Client: The target is a polymerase nucleotidyl transferase domain-containing protein from Bacteria, and the binder is an antibody Fv.
Target sequence: MTDRLTIDREALAAFCRSNGIRKLSLFGSALRDDFGPESDVDVLVEFEEGVRPSLLTLAGLEARLRPFFGGRRVDLGRPEDLHPALADRIMRSAERQYERA
Starting design, numbered straight along each chain: VH: DVQLQESGPSLVKPSQTLSLTCSVTGDSIALGSWSWIRKFPGNRLEYMGYVTLFGFAYYNPSLKSRISITRDTSKNQYYLDLNSVTTEDTATYYCANRNRFYWGQGTLVTVSA VL: DIVLTQSPATLSVTPGNSVSLSCRASQSVGNNLHWYQQKSHESPRLLIKYASKRASGIPSRFRGRGRGTRFRLSINSVETEDFGMYFCQQASKRPSTFGGGTKLEIK

Predicted complex (target, then binder):
């Protein structure tokens, strides 16, 4: 994905810490050659141990993530939300944007 | 070489549930985002909703509580259920890939007593 | 909901002449606006994605432009195969919406 996204890393890290996110990665369309200025962004999040967000909480995070990706629509999910047969391939290809130190 | 094909009843009675299937070949539905769109008599198009690669569905608020979009990745199919139909739901129904712009051929569903 | 207003509703043209179709959005959609052609008994065919990017296999006589709230589709030297319905779609804000269409017909 040549760096077509300009992301405020400090602001993203603060957002992730405030919301119990341990790791945030991009995959899918963001890594494709046809990624454009208004393309949706597929985002994977892994939460801190013991954090179990509701589906409503995930939808809220999805909306609040848009400013970090130029206002693009975000499709947000967790590794356990991926189809089991494809999860390993997707996780290996995902590009980390934030991870707790 | 991605193909989408709608299937289901062509006639549904008022108050029943309209159920349609989209069968996808040439691509895995688990890797994409998939929509239902309908075209009313008089050429008005309405975006009904979609399901993401994570399996989460998003619906047009005008159809809220009546619509369900689900998928079965093992069959490479996704589905539309529209409850409590009226004659105003008579339309040609299309399935489509949201990000690659592939469309099915469409299936006309008539709601009539 | 973002309302897309297409004008004119009907456009009559002699083959060989050029036309311009308008789509106006009730609020900004950035460049997240797409143009489709639909002929009788066919599914919609993508012509232009993201305001200006021609879809694969679409002749160069089709050109899109615009941003924000004002968009146009131009067809240079209309051919007989171009007659039919034209729709714009915004996908910037949920729910995605379509314009009411422009019918392109022979004069």
């Amino acid at each position: 994905m040549t760096d077509r996204l300009t992301i405020d890393r400090e602001a993203l890290a603060a957002f992730c810490r405030s919301n119990g996110i341990r790791k945030l990665s991009l995959f899918g369309s963001a890594l494709r050659d046809d990624f454009g200025p208004e393309s949706d962004v597929d985002v994977l999040v892994e939460f801190e141990e013991g954090v179990r967000p509701s589906l409503l909480t995930l939808a809220g995070l999805e909306a609040r993530l848009r400013p970090f990706f130029g206002g693009r629509r975000v499709d947000l999910g967790r590794p356990e939300d991926l189809h089991p047969a494809l999860a390993d391939r997707i996780m290996r290809s995902a590009e980390r944007q934030y991870e707790r130190a | 070489d991605v193909q989408l094909q709608e299937s289901g009843p062509s006639l549904v009675k008022p108050s029943q549930t309209l159920s349609l299937t989209c069968s996808v070949t040439g691509d895995s539905i688990a890797l994409g985002s998939w929509s239902w769109i309908r075209k009313f008599p008089g050429n008005r198009l309405e975006y009904m909703g979609y399901v993401t690669l994570f399996g989460f569905a998003y619906y047009n608020p005008s159809l809220k509580s009546r619509i369900s979009i689900t998928r079965d990745t093992s069959k490479n199919q996704y589905y539309l259920d529209l409850n409590s139909v009226t004659t105003e739901d008579t339309a040609t129904y299309y399935c489509a890939n949201r990000n690659r712009f592939y469309w099915g051929q469409g299936t006309l569903v008539t709601v009539s007593a | 909901d973002i309302v897309l207003t297409q004008s004119p509703a009907t456009l009559s043209v002699t083959p060989g002449n050029s036309v311009s179709l308008s789509c106006r959005a009730s609020q900004s959609v950035g460049n997240n606006l797409h143009w489709y052609q639909q002929k009788s008994h066919e599914s919609p065919r993508l012509l232009i994605k993201y305001a200006s990017k021609r879809a694969s296999g679409i002749p160069s006589r089709f050109r899109g432009r615009g941003r924000g709230t004002r968009f146009r589709l131009s067809i240079n030297s209309v051919e007989t195969e171009d007659f039919g319905m034209y729709f714009c779609q915004q996908a910037s804000k949920r729910p995605s919406t379509f314009g009411g269409g422009t019918k392109l017909e022979i004069k």

Consultant: The structures are modelled, and whether a swap strengthens, weakens or maintains binding is also a computed judgement, not a measurement.

Client: Take heavy-chain T52N in CDR-H2 with light-chain S92K in CDR-L3. T52 only grazes the target's D75, and S92 lightly touches its R66 and R73. Is the pair predicted to improve or worsen binding to the target?

Consultant: Worsen it, by prediction, so the working design stays as it is. Neither new side chain can be placed reliably. One inference is that K92 brings positive charge towards two target arginines, but the swaps came together, so neither can be blamed alone.

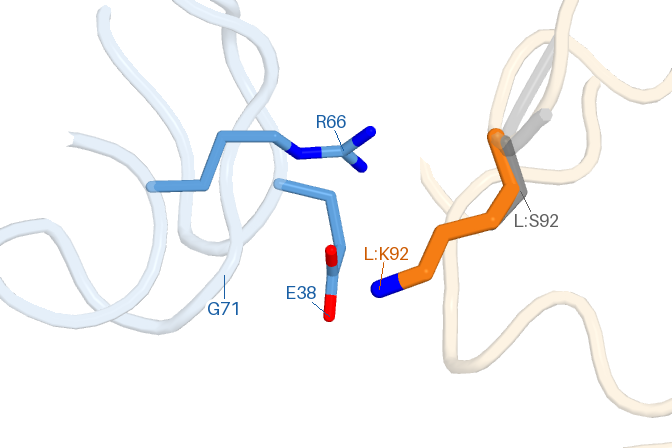
Light-chain S92K near target residues E38, R66 and G71, with the old side chain in gray, the new one in orange and the target in blue. The close-ups each come from a single predicted structure, whose polar contacts are dashed; the discussion ignores those that don't recur across predictions.

Client: Next, heavy-chain R100K in CDR-H3 with light-chain N31W in CDR-L1. R100 sits near the target's R32, a like charge, while N31 packs against E38. Pick the right word for the variant's predicted binding: stronger or weaker?

Consultant: Weaker, on the prediction, and the working design is unchanged. K100 has no lasting contact with the target, and W31 still packs against E38. The contacts don't really explain the loss. Perhaps a large, mostly nonpolar tryptophan suits the charged E38 less well than a small polar residue.

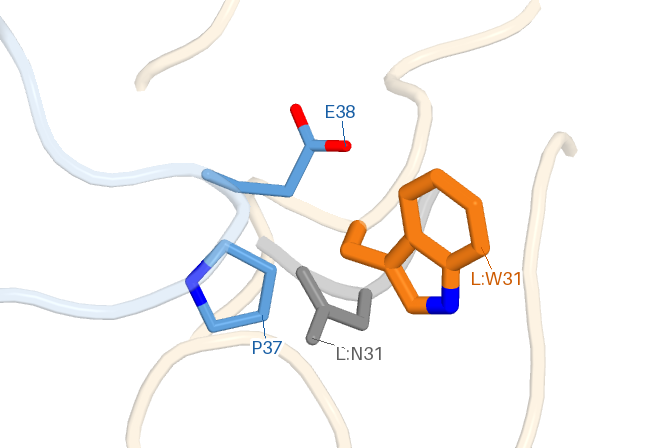
Light-chain N31W beside target residues P37 and E38.

Client: Now heavy-chain F56E in CDR-H2 and light-chain N32S in CDR-L1. F56 packs on L55 and D81, both in target helices, and N32 packs on E38. Is binding predicted to be preserved in this variant?

Consultant: No, it's predicted to be much reduced, and the working design stands. The new side chains have no dependable placement. E56 would swap a greasy ring for a negative charge near the negative D81, a likely problem, though N32S may contribute too.

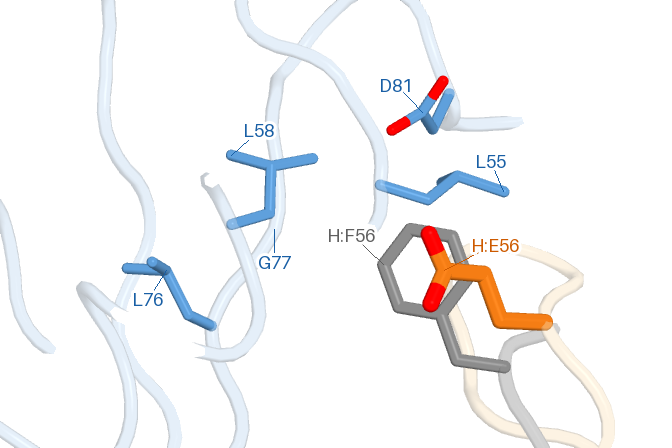
Heavy-chain F56E among target residues L55, L58, L76, G77 and D81.

Client: What about heavy-chain T52Y with light-chain R94Y? T52 just grazes D75. R94, in CDR-L3, forms a salt bridge with the target's E62 and also packs on R73, despite the like charge. Does the prediction say this improves or worsens binding?

Consultant: Worsens it, by a large predicted margin, so the working design is kept. The new contacts can't be read with confidence. Tyrosine has no positive charge to pair with E62, which probably matters, but T52Y changed at the same time.

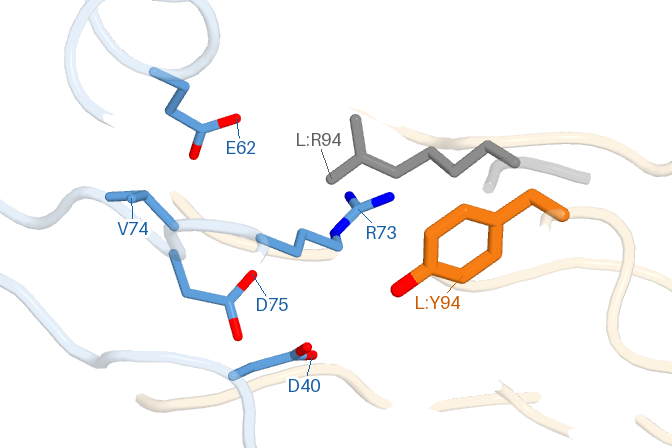
Light-chain R94Y near target residues D40, E62, R73, V74 and D75.

Client: Then heavy-chain Y50W in CDR-H2 and light-chain Y50F in CDR-L2. The heavy-chain tyrosine lightly touches R73 and D75; the light-chain one packs on E38. Would you call the predicted binding stronger or weaker?

Consultant: Much weaker, as predicted, and the working design stays put. Neither replacement settles into a trustworthy position. F50 loses tyrosine's polar hydroxyl near a charged residue, which may hurt, but the pair can't show which swap matters more.

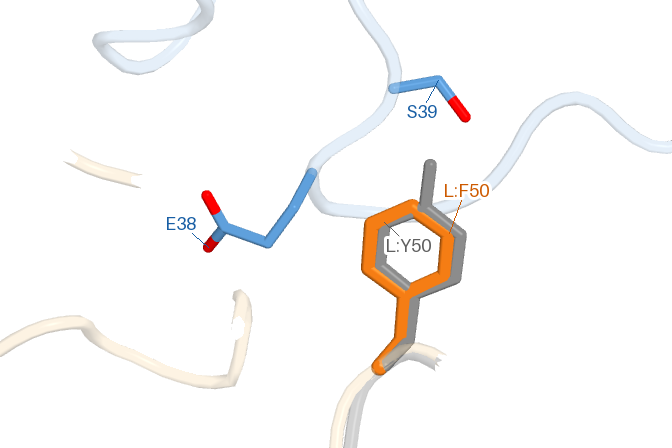
Light-chain Y50F near target residues E38 and S39, with the variant laid onto the earlier design's pose.

Client: Consider three swaps together: heavy-chain L31G in CDR-H1, light-chain K53R in CDR-L2 and light-chain K93Q in CDR-L3. L31 packs on the target's L86, K53 has no steady contact, and K93 lightly touches R73. Is binding predicted to be preserved?

Consultant: Preserved and improved, by prediction, so this variant becomes the working design. G31 now only skims L86, R53 lightly touches G36, P37 and E38, and Q93 has no steady contact. Elsewhere, heavy-chain R98 packs on R73 but loses its salt bridge with D40, while heavy-chain N99 gains a hydrogen bond to R73. Removing a positive charge near R73 may help, but no single swap has earned the credit.

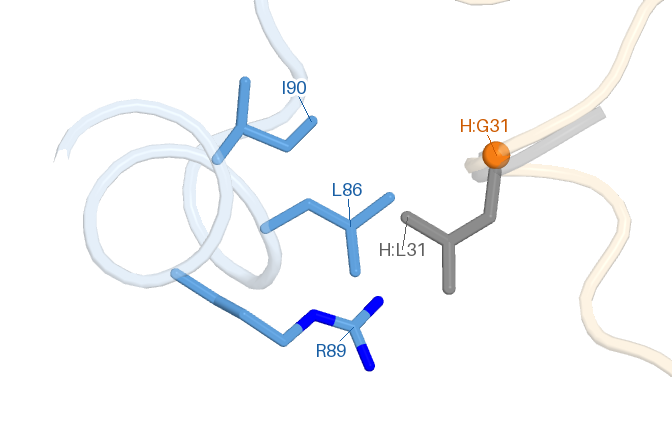
Heavy-chain L31G near target residues L86, R89 and I90.

Client: Starting from that design, light-chain R53K goes back to the original lysine on its own. R53 lightly touches G36, P37 and E38. Is it predicted to improve or worsen binding?

Consultant: Neither; it looks neutral in the prediction, and the working design keeps R53. K53 touches only E38, and light-chain N31 no longer packs on that residue. Both side chains are positively charged, which probably explains why they are interchangeable here. It also suggests that K53R was not the main source of the previous predicted gain.

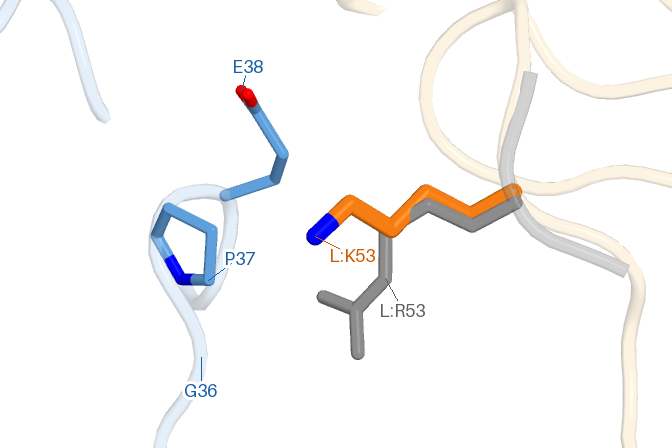
Light-chain R53K near target residues G36, P37 and E38.

Client: Now heavy-chain L53Y and F54Y, both in CDR-H2, with light-chain Y50W. L53 packs on F27. F54 packs on F27, L44, L76, G77, D81 and L82, and light-chain Y50 packs on E38. Stronger or weaker, by prediction?

Consultant: Weaker, and by a wide predicted margin; the working design doesn't change. The three new residues have no reliable pose. F54 is surrounded mostly by nonpolar residues, so adding a polar hydroxyl there is a plausible cost, though the other two swaps could share the blame.

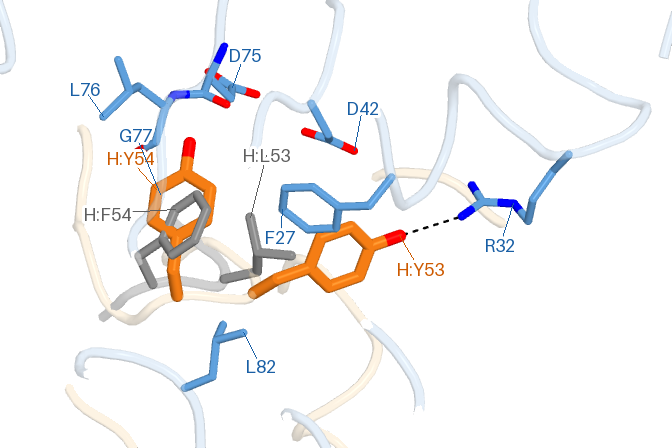
Heavy-chain L53Y and F54Y near target residues F27, R32, D42, D75, L76, G77 and L82.

Client: Let's look at light-chain Y50E with light-chain R94K. Y50 packs on E38, and R94 holds a salt bridge with E62. Is binding to the target preserved in the prediction?

Consultant: No, the prediction has it sharply reduced, and the working design remains. The contacts of E50 and K94 can't be pinned down. E50 would put a negative charge near the negative E38, a likely source of repulsion. Because K94 keeps a positive charge, loss of charge can't explain its part, if it has one.

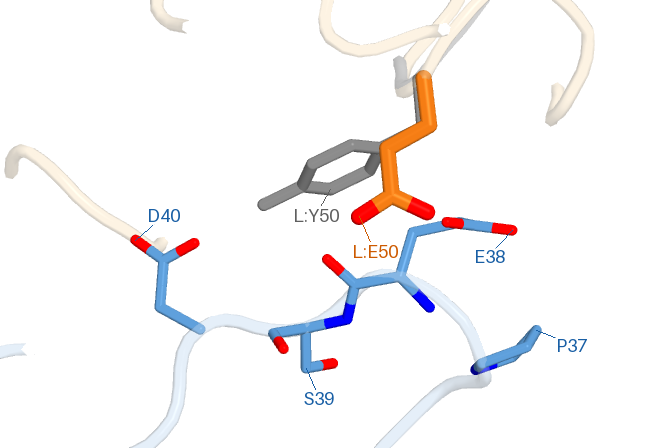
Light-chain Y50E near target residues P37, E38, S39 and D40, with the variant laid onto the earlier design's pose.

Client: Next come heavy-chain R98H in CDR-H3 and light-chain R53N. R98 has a salt bridge with D75 and packs on R73, a like-charged neighbour. R53 makes only light contact with G36, P37 and E38. Is this variant predicted to improve or worsen binding?

Consultant: Worsen it, with a large predicted drop, so the working design is retained. Neither replacement has a clear placement. Histidine is less reliably charged than arginine and so probably a poorer partner for D75, but R53N was changed alongside it.

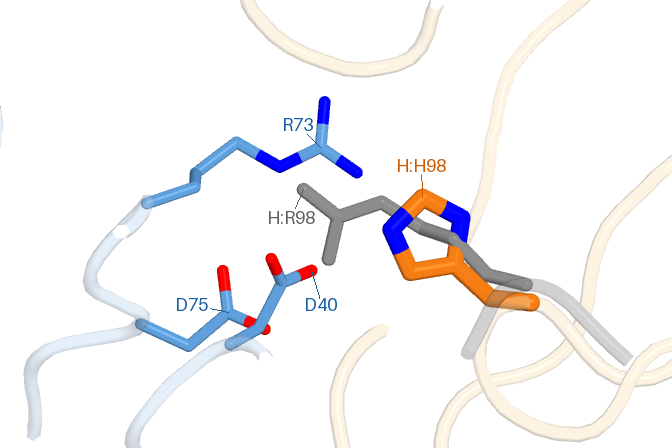
Heavy-chain R98H near target residues D40, R73 and D75.

Client: Here is a single swap, heavy-chain F56Y. In the working design, F56 packs on L55, L58 and D81. Pick the word for its predicted binding: stronger or weaker?

Consultant: Stronger, by a large predicted margin, and this variant becomes the working design. Y56 keeps all three packing contacts, adds G77, and gains hydrogen bonds to D81 and to the backbone of R78. Nearby, L53 now also packs on L82, F54 on R78 and Y58 on L55, while R98 stops packing on R73. The likely reason is that tyrosine keeps the aromatic ring and adds a polar group. With nothing else changed, the predicted gain belongs to this swap.

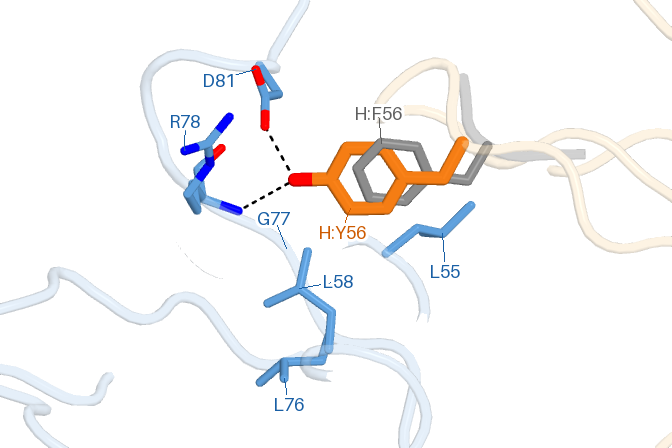
Heavy-chain F56Y near target residues L55, L58, L76, G77, R78 and D81.

Client: Now heavy-chain F54L and Y56W with light-chain Y50H. F54 packs on F27, L44, L76, G77, R78, D81 and L82. Y56 has the packing and hydrogen bonds you just described, and light-chain Y50 packs on E38. Is binding predicted to be preserved?

Consultant: No, it's predicted to fall a long way, and the working design holds. None of the new side chains can be located with confidence. Leucine lacks phenylalanine's aromatic ring, and tryptophan lacks tyrosine's hydroxyl, so either could cost contacts. The three swaps aren't separated.

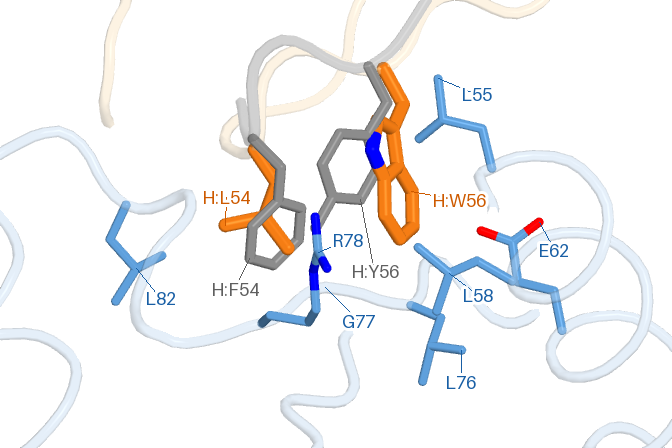
Heavy-chain F54L and Y56W near target residues L55, L58, E62, L76, G77, R78 and L82.

Client: Try heavy-chain L53V with light-chain S92K. L53 packs on F27 and L82. S92 now makes two kinds of hydrogen bond to R66, one of them through its own backbone. Improved or worsened, by prediction?

Consultant: Worsened, and by a lot in the prediction; the working design is untouched. V53 merely brushes F27 and L82, while K92 keeps only the backbone hydrogen bond to R66. Light-chain N31 also stops packing on E38. Valine is smaller than leucine and probably fills the space less well. S92K was also in the first losing pair, but neither pair isolates it.

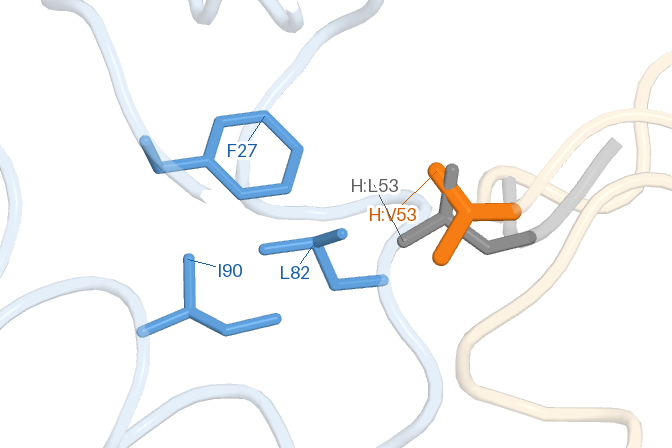
Heavy-chain L53V near target residues F27, L82 and I90.

Client: And heavy-chain F101H in CDR-H3 with light-chain S92Y? F101 has no steady contact with the target, and S92 has the same hydrogen bonds to R66. Would the predicted binding be stronger or weaker?

Consultant: Neither; about equal in the prediction, so the working design is kept. H101 still makes no steady contact. Y92 retains the backbone hydrogen bond to R66 and packs on that residue, but loses the other hydrogen bond. That exchange may roughly balance out.

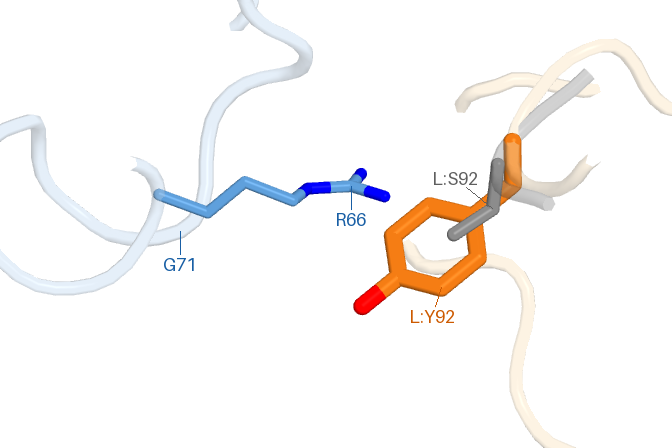
Light-chain S92Y near target residues R66 and G71.

Client: Then heavy-chain R98Q with light-chain S92R. R98 has its salt bridge with D75 and a like charge nearby in R73, while S92 hydrogen-bonds to R66. Is binding predicted to be preserved?

Consultant: No, it's far weaker in the prediction, and the working design stays. R92 does gain a salt bridge with E38, plus packing on G71 and a hydrogen bond to its backbone, but it sits close to the like-charged R66. Q98 has no steady contact. Light-chain R94 reaches D75 and heavy-chain Y58 hydrogen-bonds to E62, yet Y56 loses its packing on G77 and its hydrogen bond to the backbone of R78, and F54 no longer packs on R78. Glutamine is uncharged and can't replace R98's salt bridge, a probable part of the loss.

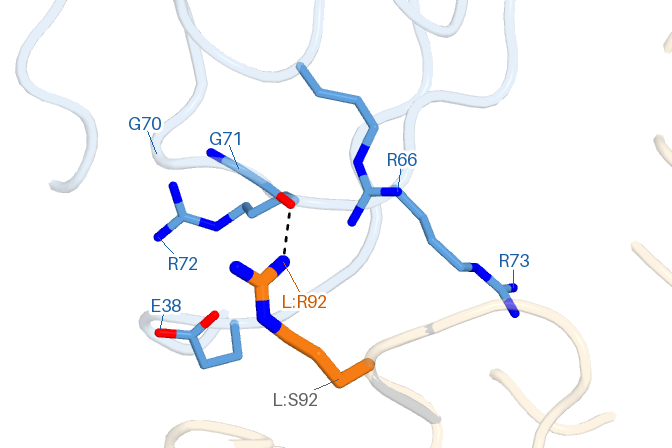
Light-chain S92R near target residues E38, R66, G70, G71, R72 and R73, with the old binder laid onto the new pose.

Client: Next, heavy-chain G31T with light-chain A91D and R94H, both in CDR-L3. G31 skims L86, A91 makes a backbone hydrogen bond to R73, and R94 has its salt bridge with E62. Does the prediction show better or worse binding?

Consultant: Worse, by a large predicted margin, so the working design carries on. D91 forms a salt bridge with R73, T31 still only skims L86, and H94 has no steady contact. Heavy-chain Y58 gains packing on A59, and R98 packs on R73. N99 trades its hydrogen bond to R73 for one to D40, while L53 loses L82 and light-chain N31 loses E38. The missing salt bridge with E62 is a likely cost, though three swaps came together.

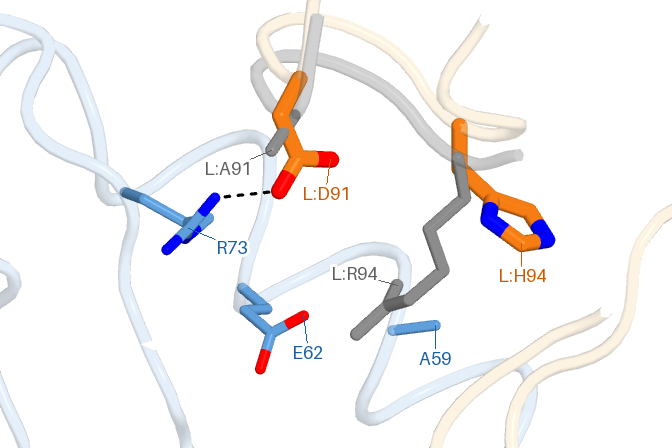
Light-chain A91D and R94H near target residues A59, E62 and R73.

Client: What of heavy-chain R98E with light-chain N31R and S92Q? R98 pairs with D75, N31 packs on E38, and S92 hydrogen-bonds to R66. Stronger or weaker, as predicted?

Consultant: Much weaker, according to the prediction, and the working design is unchanged. The new side chains have no dependable pose. E98 would reverse the charge opposite D75, probably turning attraction into repulsion. The effects of R31 and Q92 can't be separated from it.

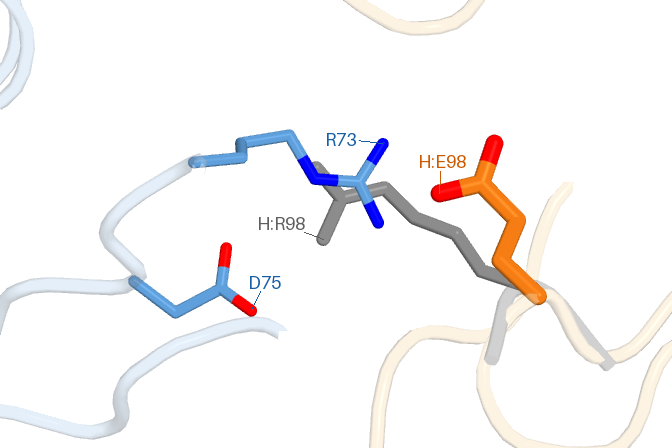
Heavy-chain R98E near target residues R73 and D75, with the variant laid onto the earlier design's pose.

Client: Now heavy-chain T52N with light-chain N31S. T52 has no steady contact in the working design, and N31 packs on E38. Is predicted binding preserved?

Consultant: Preserved and improved, by prediction, and this variant becomes the working design. N52 still has no steady contact, and S31 still packs on E38, so the contacts don't explain the gain. Serine is at least small and polar, which seems compatible with E38. T52N was also in the first losing pair, so its effect appears to depend on its company or to be small.

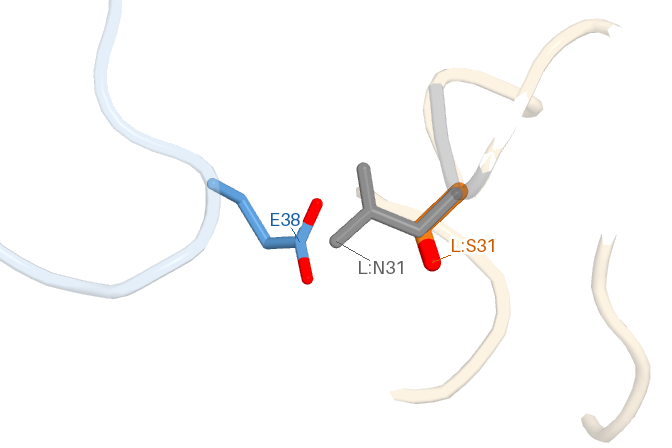
Light-chain N31S beside target residue E38.

Client: Which design is best overall, and what separates it from the start?

Consultant: This working design is the overall best, predicted to bind far better than the start. It carries heavy-chain L31G, T52N and F56Y, and light-chain N31S, K53R and K93Q.
Best design: VH: DVQLQESGPSLVKPSQTLSLTCSVTGDSIAGGSWSWIRKFPGNRLEYMGYVNLFGYAYYNPSLKSRISITRDTSKNQYYLDLNSVTTEDTATYYCANRNRFYWGQGTLVTVSA VL: DIVLTQSPATLSVTPGNSVSLSCRASQSVGSNLHWYQQKSHESPRLLIKYASRRASGIPSRFRGRGRGTRFRLSINSVETEDFGMYFCQQASQRPSTFGGGTKLEIK

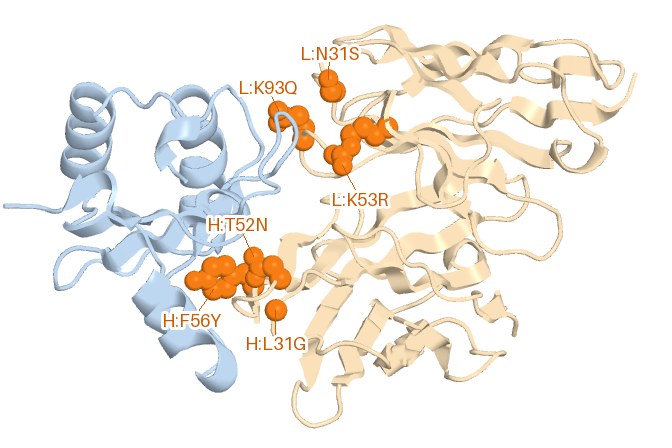
The whole final complex, with the target in pale blue, the binder in pale orange and the side chains that differ from the start as orange spheres.

Client: So what does this target want from a binder?

Consultant: The predictions favor a heavy-chain CDR-H2 that combines greasy bulk with one well-placed polar group. Position 56 gives the clearest lesson: tyrosine beats phenylalanine when tested alone, packing on L55 and L58 while hydrogen-bonding to D81 and the backbone of R78. Glutamate and tryptophan there appeared only in losing combinations. Beside it, keep F54 against F27, L44, L76 and L82, and L53 against F27 and L82. Every replacement tried at those two positions lost, though always in company.

Charge matters around this core. The predictions favor arginine at heavy-chain 98, facing D75, and at light-chain 94, facing E62. Histidine, glutamine and glutamate at 98, and tyrosine, lysine and histidine at 94, all came in losing groups. Lysine's case warns that positive charge alone may not be enough at 94.

On the light chain, keep Y50 against E38; four different replacements lost, each alongside another swap. A small polar residue suits position 31, while position 53 accepts arginine or lysine about equally. At position 92, serine is a sound choice beside R66, and tyrosine looks tolerable.

Avoid placing negative charge near D75, D81 or E38, and be wary of extra positive charge near R66 and R73. Most of these warnings come from combined swaps, so treat them as predicted tendencies to test one at a time.